User: The target is a Sel1 repeat family protein from Cyanophyceae: MSEARFPGYLEYQQQDFEAAWPKVIRAAEAGNAEAQCMVGTLYQLGLGAKIDSDKAIEWYERSSAQGYSVATNNLAGMLAIRGEHERSRQLYRLSRQQGFEHSPTISG
The starting design is a 92-residue minibinder: MDFLDKYLDFLKELEKSLKDKGVTANGEIFFLKDFAFALNIVDGKVDVEVIRRGKKSYDDLSDDDKKLLEDVQKIIQEAAEKFLEEWEKENQ

Modelled complex:
Amino acid sequence: MSEARFPGYLEYQQQDFEAAWPKVIRAAEAGNAEAQCMVGTLYQLGLGAKIDSDKAIEWYERSSAQGYSVATNNLAGMLAIRGEHERSRQLYRLSRQQGFEHSPTISG
Amino acid sequence: MDFLDKYLDFLKELEKSLKDKGVTANGEIFFLKDFAFALNIVDGKVDVEVIRRGKKSYDDLSDDDKKLLEDVQKIIQEAAEKFLEEWEKENQ
């Protein structure tokens, strides 16, 4: 985990998602796994952008591929909604192995 | 049946129970109008966070909408607490 947060982190935590968007997306495109998970959440929930579950899954997948357990957990939830229950259970187990705990606030 | 399997079943049943209030769900996130509710369970404690999806703040809502949001938050909170209580009884 990085010692420093990335630009947009504070705005996201304060739920100012319109202000967070341009900063968080830039960090996510630069490869920051936490920011990639946040972009996934922004699309999943329609925060400052229109809901787009395909994009949410894509960004969660990028973050999950880096071992970011929150993204793995959120991806599992989205797959459950699509009826991919076995794959979803496997991802929930993987997220636990990656160190995920159920965290408060926007599951990002 | 382990905790995770029961938890996933609980989430499905909770979504079904809230459909008539206009709530839909995506895993642990429940949607209602311009708001979402994030269900979190950490160390056996339940927290349901209300997330603004649009520009309306909670304070700008009508009394009826405030009541609906509060009712939904409470339903999710209490259902999850009951789920954990029942899990603990069965697995003592």
């Amino acid at each position: 985990m990085s010692e420093a947060r990335f630009p947009g982190y504070l705005e996201y935590q304060q739920q100012d998602f319109e202000a967070a968007w341009p900063k968080v997306i830039r960090a996510a495109e630069a490869g920051n796994a936490e920011a990639q998970c946040m972009v996934g959440t922004l699309y999943q929930l329609g925060l400052g952008a229109k809901i787009d579950s395909d994009k949410a899954i894509e960004w969660y997948e990028r973050s999950s591929a880096q071992g970011y357990s929150v993204a793995t957990n959120n991806l599992a939830g989205m797959l459950a909604i699509r009826g991919e229950h076995e794959r979803s259970r496997q991802l929930y187990r993987l997220s636990r192995q990656q160190g995920f705990e159920h965290s408060p606030t926007i599951s990002g | 049946m382990d905790f995770l399997d029961k938890y996933l079943d609980f989430l499905k049943e909770l979504e079904k129970s809230l459909k008539d209030k206009g709530v839909t769900a995506n895993g642990e996130i429940f949607f209602l109008k311009d708001f979402a509710f994030a269900l979190n369970i950490v160390d056996g404690k339940v927290d349901v966070e209300v997330i603004r999806r649009g520009k309306k703040s909670y304070d700008d809502l009508s009394d009826d909408d405030k009541k609906l949001l509060e009712d939904v938050q409470k339903i999710i909170q209490e259902a999850a607490e009951k789920f954990l209580e029942e899990w603990e009884k069965e697995n003592q």
What is the site like?

Expert: It spans target helices and loops, with nonpolar and aromatic residues such as Phe17, Leu45, Leu47 and Tyr92, polar ones such as Gln44 and His102, and the basic Arg89, Arg93 and Arg96. All structures and outcomes here are computed predictions, with no binding measurements behind them.

User: In round 1, what does Asp5Trp do in the binder's first helix?

Expert: The starting design has no reliable placement on the target, so Asp5 has no assignable contacts. Predicted binding is reduced. The mutant's placement is also uncertain, leaving the loss unexplained, and the start remains the working design.

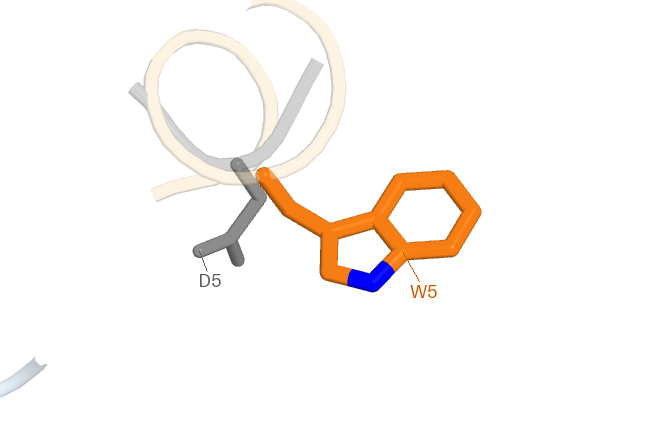
Asp5Trp, with the old binder overlaid on the new pose, the old side chain gray and the new one orange; target residues, blue in close-ups, are too distant to draw. Here and below, any dashes link polar atoms that lie close in one sampled model; only those that persist from model to model count as bonds in the text.

User: What about Val42Ala, in strand 3?

Expert: Val42 likewise has no known partners. Predicted binding is unchanged, the binder still lacks a settled position, and valine stays.

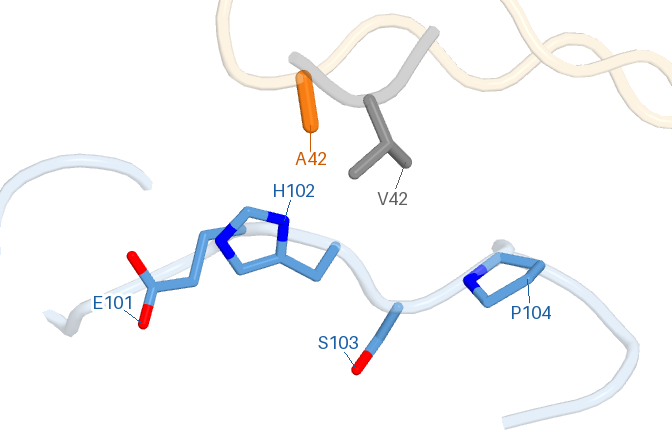
Val42Ala, with target residues Glu101, His102, Ser103 and Pro104.

User: And Ile51Thr, in strand 4?

Expert: What Ile51 touches is uncertain. The mutation is predicted to impair binding and is dropped. Threonine is smaller and more polar, but no dependable contacts link that to the result.

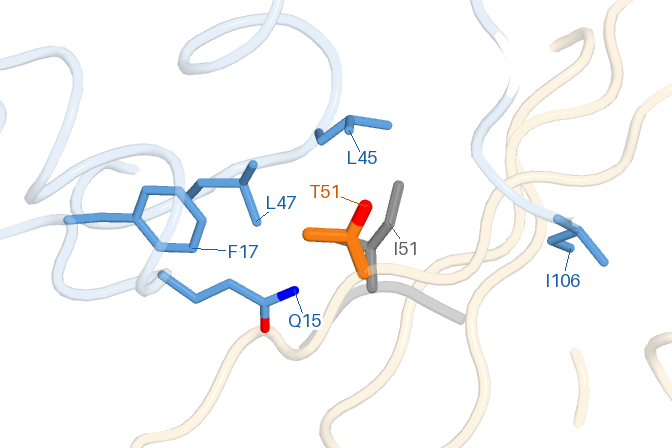
Ile51Thr, with target residues including Phe17, Leu45 and Leu47.

User: How does Glu49Pro fare on the same strand?

Expert: Glu49 has no defined partner, and predicted binding stays about the same. Proline removes a charge and a backbone hydrogen-bond donor, but placement remains unresolved. It is not kept.

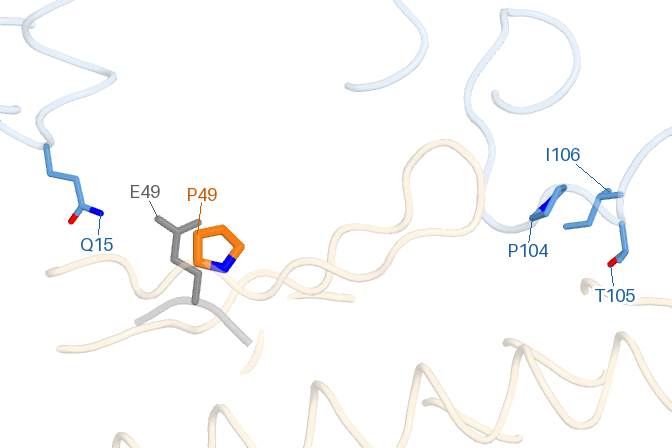
Glu49Pro, with target residues Gln15, Pro104, Thr105 and Ile106.

User: What happens with Ala38Met, in strand 3?

Expert: Ala38 has no assignable contacts either. Predicted binding is unchanged. The longer side chain does not settle the binder, so alanine stays.

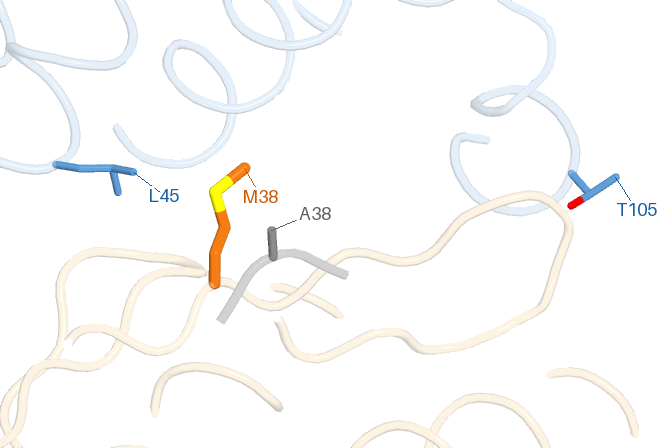
Ala38Met, with target residues Leu45 and Thr105.

User: Round 6 combines Leu4Asp in helix 1, Ala25Trp in strand 1 and Ile51Gln in strand 4. What follows?

Expert: None of the original residues has a reliable partner. Predicted binding is reduced, and the set is discarded. With placement still uncertain, the loss cannot be traced to any one mutation.

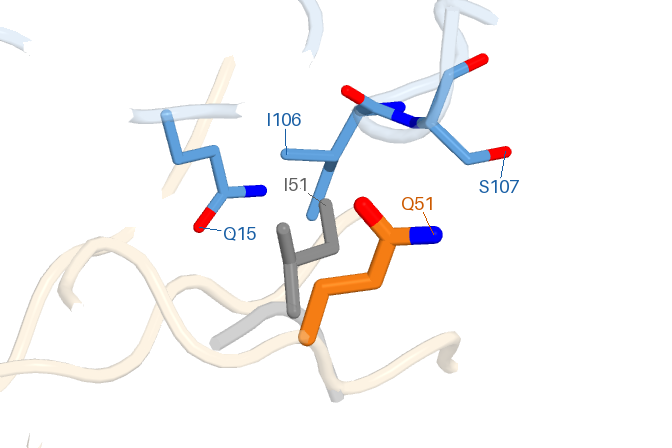
Ile51Gln, with the old binder overlaid on the new pose, and target residues Gln15, Ile106 and Ser107.

User: What does Leu4Val do alone?

Expert: Leu4 has no defined contacts. Predicted binding is improved, and the binder now takes a credible position, with Val4 against target Arg89 and Tyr92. The shorter nonpolar side chain may let helix 1 sit more snugly on that target helix. This becomes the working design.

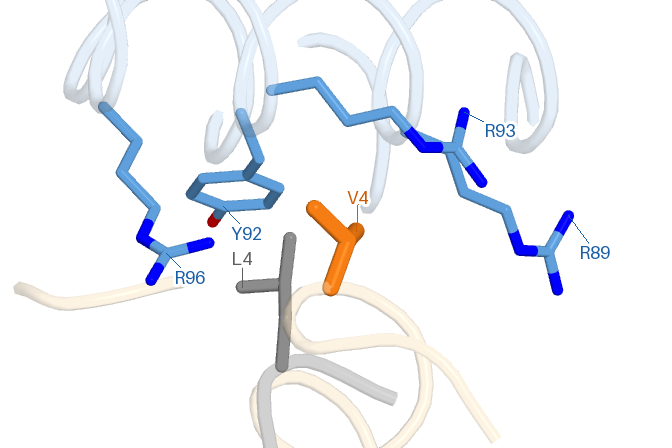
Leu4Val, with target residues Arg89, Tyr92, Arg93 and Arg96.

User: And Asn40Gln, in strand 3?

Expert: Asn40 makes no lasting contact with the target. Predicted binding is unchanged. Glutamine only grazes target Val70 and Asn74, probably too lightly to matter, and is not adopted in this round.

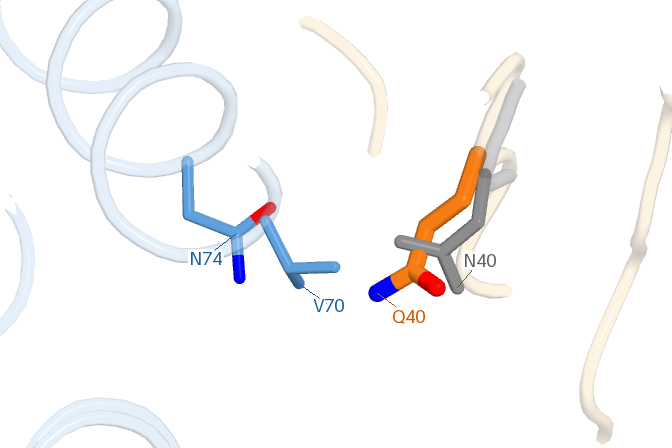
Asn40Gln, with target residues Val70 and Asn74.

User: What about Asp2Asn, in the loop before helix 1?

Expert: Asp2 forms a salt bridge with target Arg93. The modelled interface deteriorates, and the binder loses its defined position. Asparagine is similar in size but neutral, which suggests that the charge helps hold the binder at this basic patch. Asp2 stays.

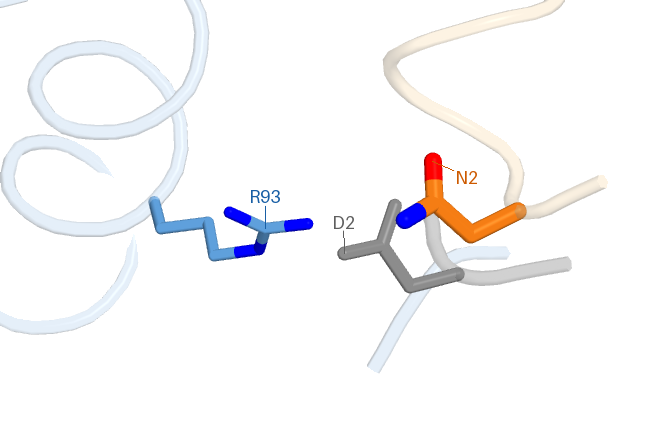
Asp2Asn, with target residue Arg93.

User: How do Val4Phe, Glu49Arg and Arg53Lys fare together?

Expert: Val4 rests against target Arg89 and Tyr92, while Glu49 has no steady partner. Binder Arg53, in a loop, hydrogen-bonds to the backbone of target Leu45 and lies against Leu47. The combination is predicted to impair binding, and placement becomes unreliable. Phenylalanine might crowd the helix, or lysine might miss arginine's hydrogen bond, but the effects cannot be separated. None is kept.

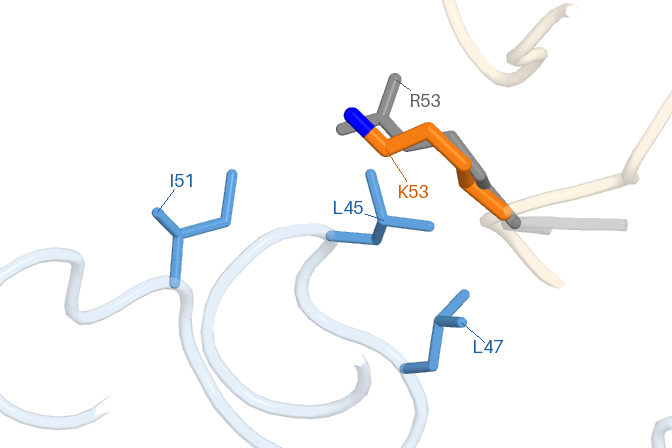
Arg53Lys, with target residues Leu45, Leu47 and Ile51.

User: What about Glu28Tyr, Ala36Tyr and Arg53Ile?

Expert: Glu28, in a loop, hydrogen-bonds to target Asn73. Ala36, in strand 3, brushes target Leu45, and Arg53 engages target Leu45 and Leu47. Predicted binding is reduced, with no dependable pose left. Lost hydrogen bonds or added bulk could be responsible, and the working design stays as it is.

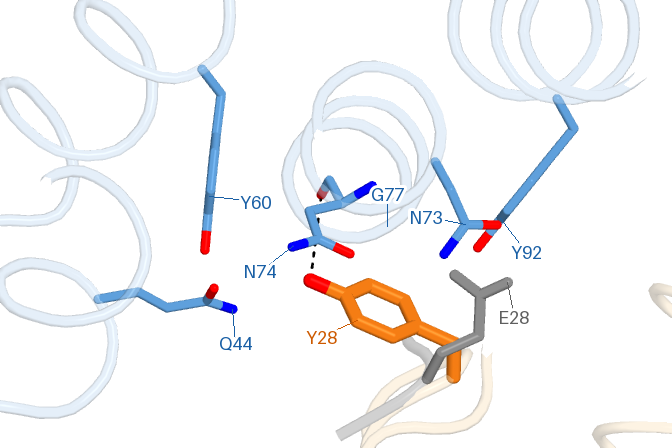
Glu28Tyr, with target residues including Asn73, Gly77 and Tyr92.

User: What does Ile29Phe do in strand 2?

Expert: Ile29 sits against target Leu45. The modelled interface improves greatly. Phe29 covers both Gln44 and Leu45 of the target, the binder shifts, and its Asp5 gains a salt bridge to target Arg93. The broad ring probably fits this surface better, and the repositioning may add to the benefit. Phe29 joins Val4 in the working design.

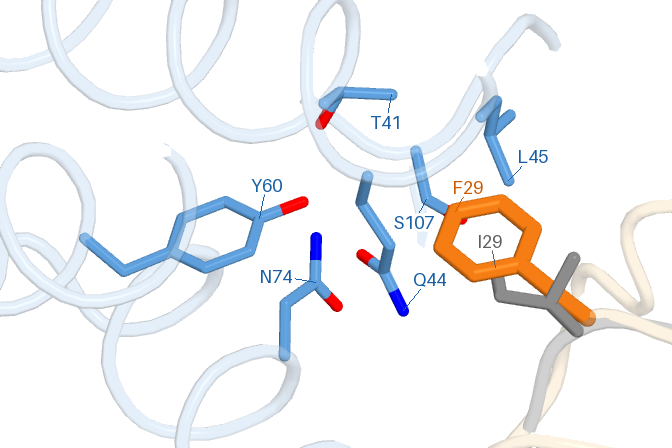
Ile29Phe, with target residues including Thr41, Gln44 and Leu45.

User: And Glu49Asp?

Expert: In the shifted pose, Glu49 hydrogen-bonds to target Gln15 and touches Ile106. Predicted binding is unchanged. The shorter aspartate holds neither contact, so they appear to contribute little. Glutamate stays.

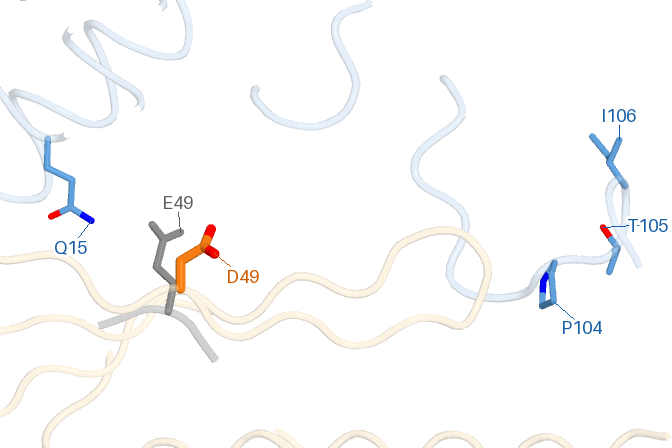
Glu49Asp, with target residues Gln15, Pro104, Thr105 and Ile106.

User: What happens with Phe29Ser?

Expert: Phe29 lies across target Gln44 and Leu45. Predicted binding is sharply reduced. Serine hardly reaches either, and the binder moves: its Asp5 loses the salt bridge to target Arg93, and Val4 trades Arg93 for Arg89. A new hydrogen bond from binder Arg52 to the target's Gln15 backbone does not compensate. The order of phenylalanine, then isoleucine, then serine suggests that nonpolar area matters here. Phe29 is retained.

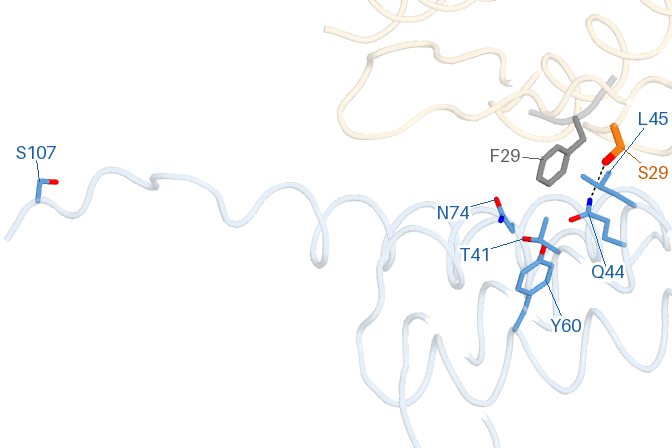
Phe29Ser, with target residues including Thr41, Gln44 and Leu45.

User: How about Leu8Met, in helix 1?

Expert: Leu8 contacts target Tyr92. The mutation is predicted to improve binding. Methionine keeps that contact and also reaches target Arg89, plausibly because its unbranched chain is longer and more flexible. Met8 is carried forward.

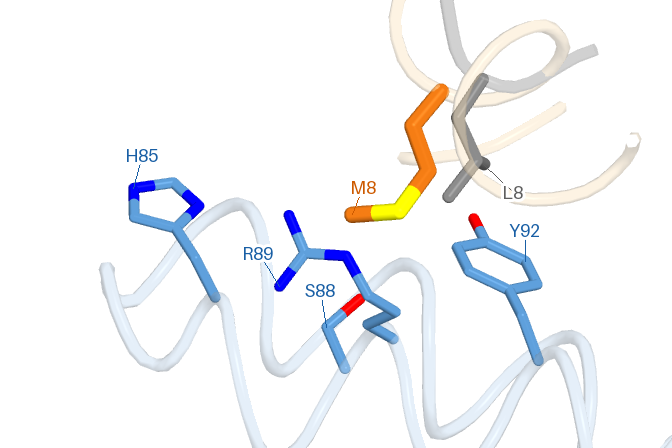
Leu8Met, with target residues His85, Ser88, Arg89 and Tyr92.

User: And Glu49Phe?

Expert: Glu49 now only skims target Gln15. Predicted binding stays about level. Phe49 finds no steady partner, and binder Phe3 loses contact with target His102. As with proline and aspartate, the side chain at position 49 seems to matter little. The mutation is left out.

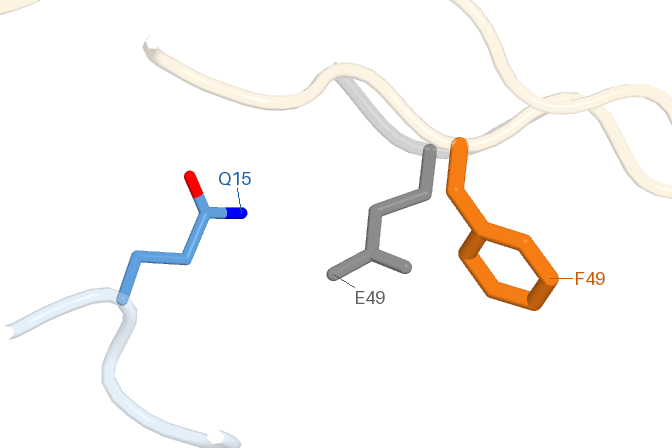
Glu49Phe, with target residue Gln15.

User: Round 17 combines Phe3Tyr in helix 1, Phe31Met in strand 2 and Asn40Gln. What is the result?

Expert: Phe3 nestles against target Arg96, His102, Ser103 and Pro104. Phe31 meets target Leu45, and Asn40 grazes target His102. The modelled interface improves. Tyr3 keeps the ring's contacts and adds a hydrogen bond to the His102 backbone, while Met31 and Gln40 touch what their predecessors did. Elsewhere, binder Tyr7 gains contact with target Tyr92, and binder Asn26 gains hydrogen bonds with target Gln44.

The added hydroxyl is a plausible contributor, and Asn40Gln alone made no difference in an earlier design, but no single mutation can be credited. All three enter the working design.

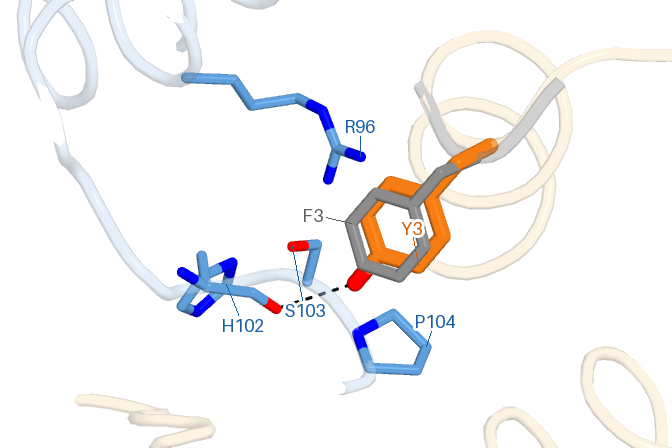
Phe3Tyr, with target residues Arg96, His102, Ser103 and Pro104.

User: What does Ser17Glu do in helix 1?

Expert: Ser17 has no persistent target contact. Predicted binding is unchanged. Glutamate finds no partner either, which probably explains the result, although binder Glu28 loses contact with target Gly77. Serine stays.

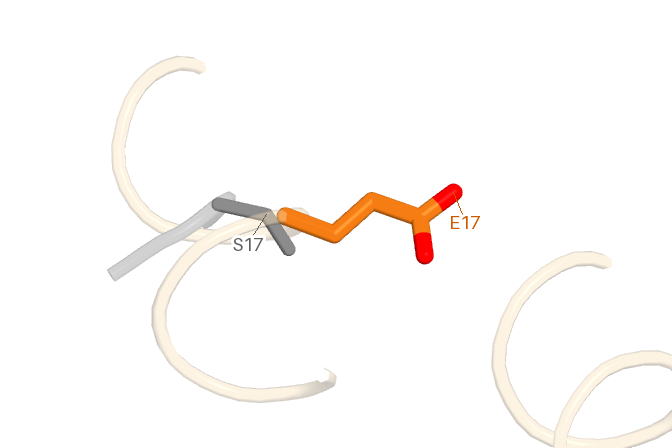
Ser17Glu, with no target residue near enough to draw.

User: Which design comes out best overall?

Expert: The one carrying Phe3Tyr, Leu4Val, Leu8Met, Ile29Phe, Phe31Met and Asn40Gln. Its predicted binding is greatly improved over the start, and its interface is modelled with confidence. Its sequence is: MDYVDKYMDFLKELEKSLKDKGVTANGEFFMLKDFAFALQIVDGKVDVEVIRRGKKSYDDLSDDDKKLLEDVQKIIQEAAEKFLEEWEKENQ

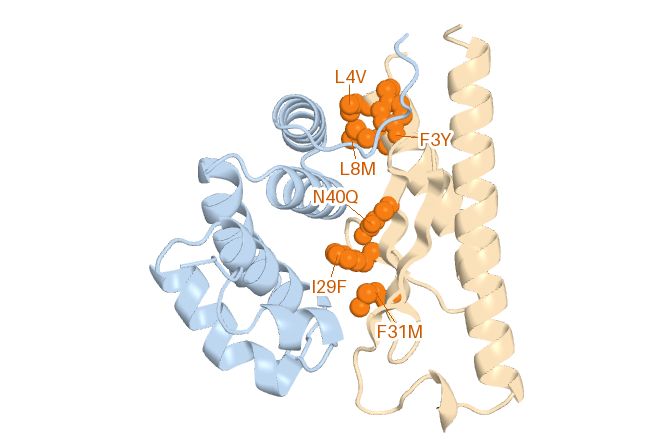
The whole final complex, with the target pale blue, the binder pale orange and the side chains that differ from the start as orange spheres.

User: So what does this target want from a binder?

Expert: The predictions most strongly favor a large nonpolar ring at binder position 29, over target Thr41, Gln44 and Leu45, with binder Met31 and Ala36 also meeting Leu45. Along helix 1, they favor compact valine at 4 and flexible methionine at 8 against target Arg89 and Tyr92. Acidic residues at 2 and 5 pair with target Arg93, and Asp5 also reaches Arg89. Tyrosine at 3 suits the target's His102 loop, though its own contribution is not isolated.

Polar contacts complete the modelled interface: binder Asn26 with target Gln44, Glu28 with target Asn73 and Tyr92, Arg53 with the target's Leu45 backbone, and the strand 4 backbone with target Gln15.

The predictions argue against a small polar residue at 29 and against neutralizing Asp2. Tryptophan at 5 and threonine at 51 are also disfavored, though only tested in the starting design; in the best design, Ile51 lies against target Phe17 and Leu47. Caution about replacing Glu28 or Arg53, or adding bulk at 4 or 36, rests only on combined mutations. The single substitutions tried at 17, 38, 42 and 49 offer no predicted gain.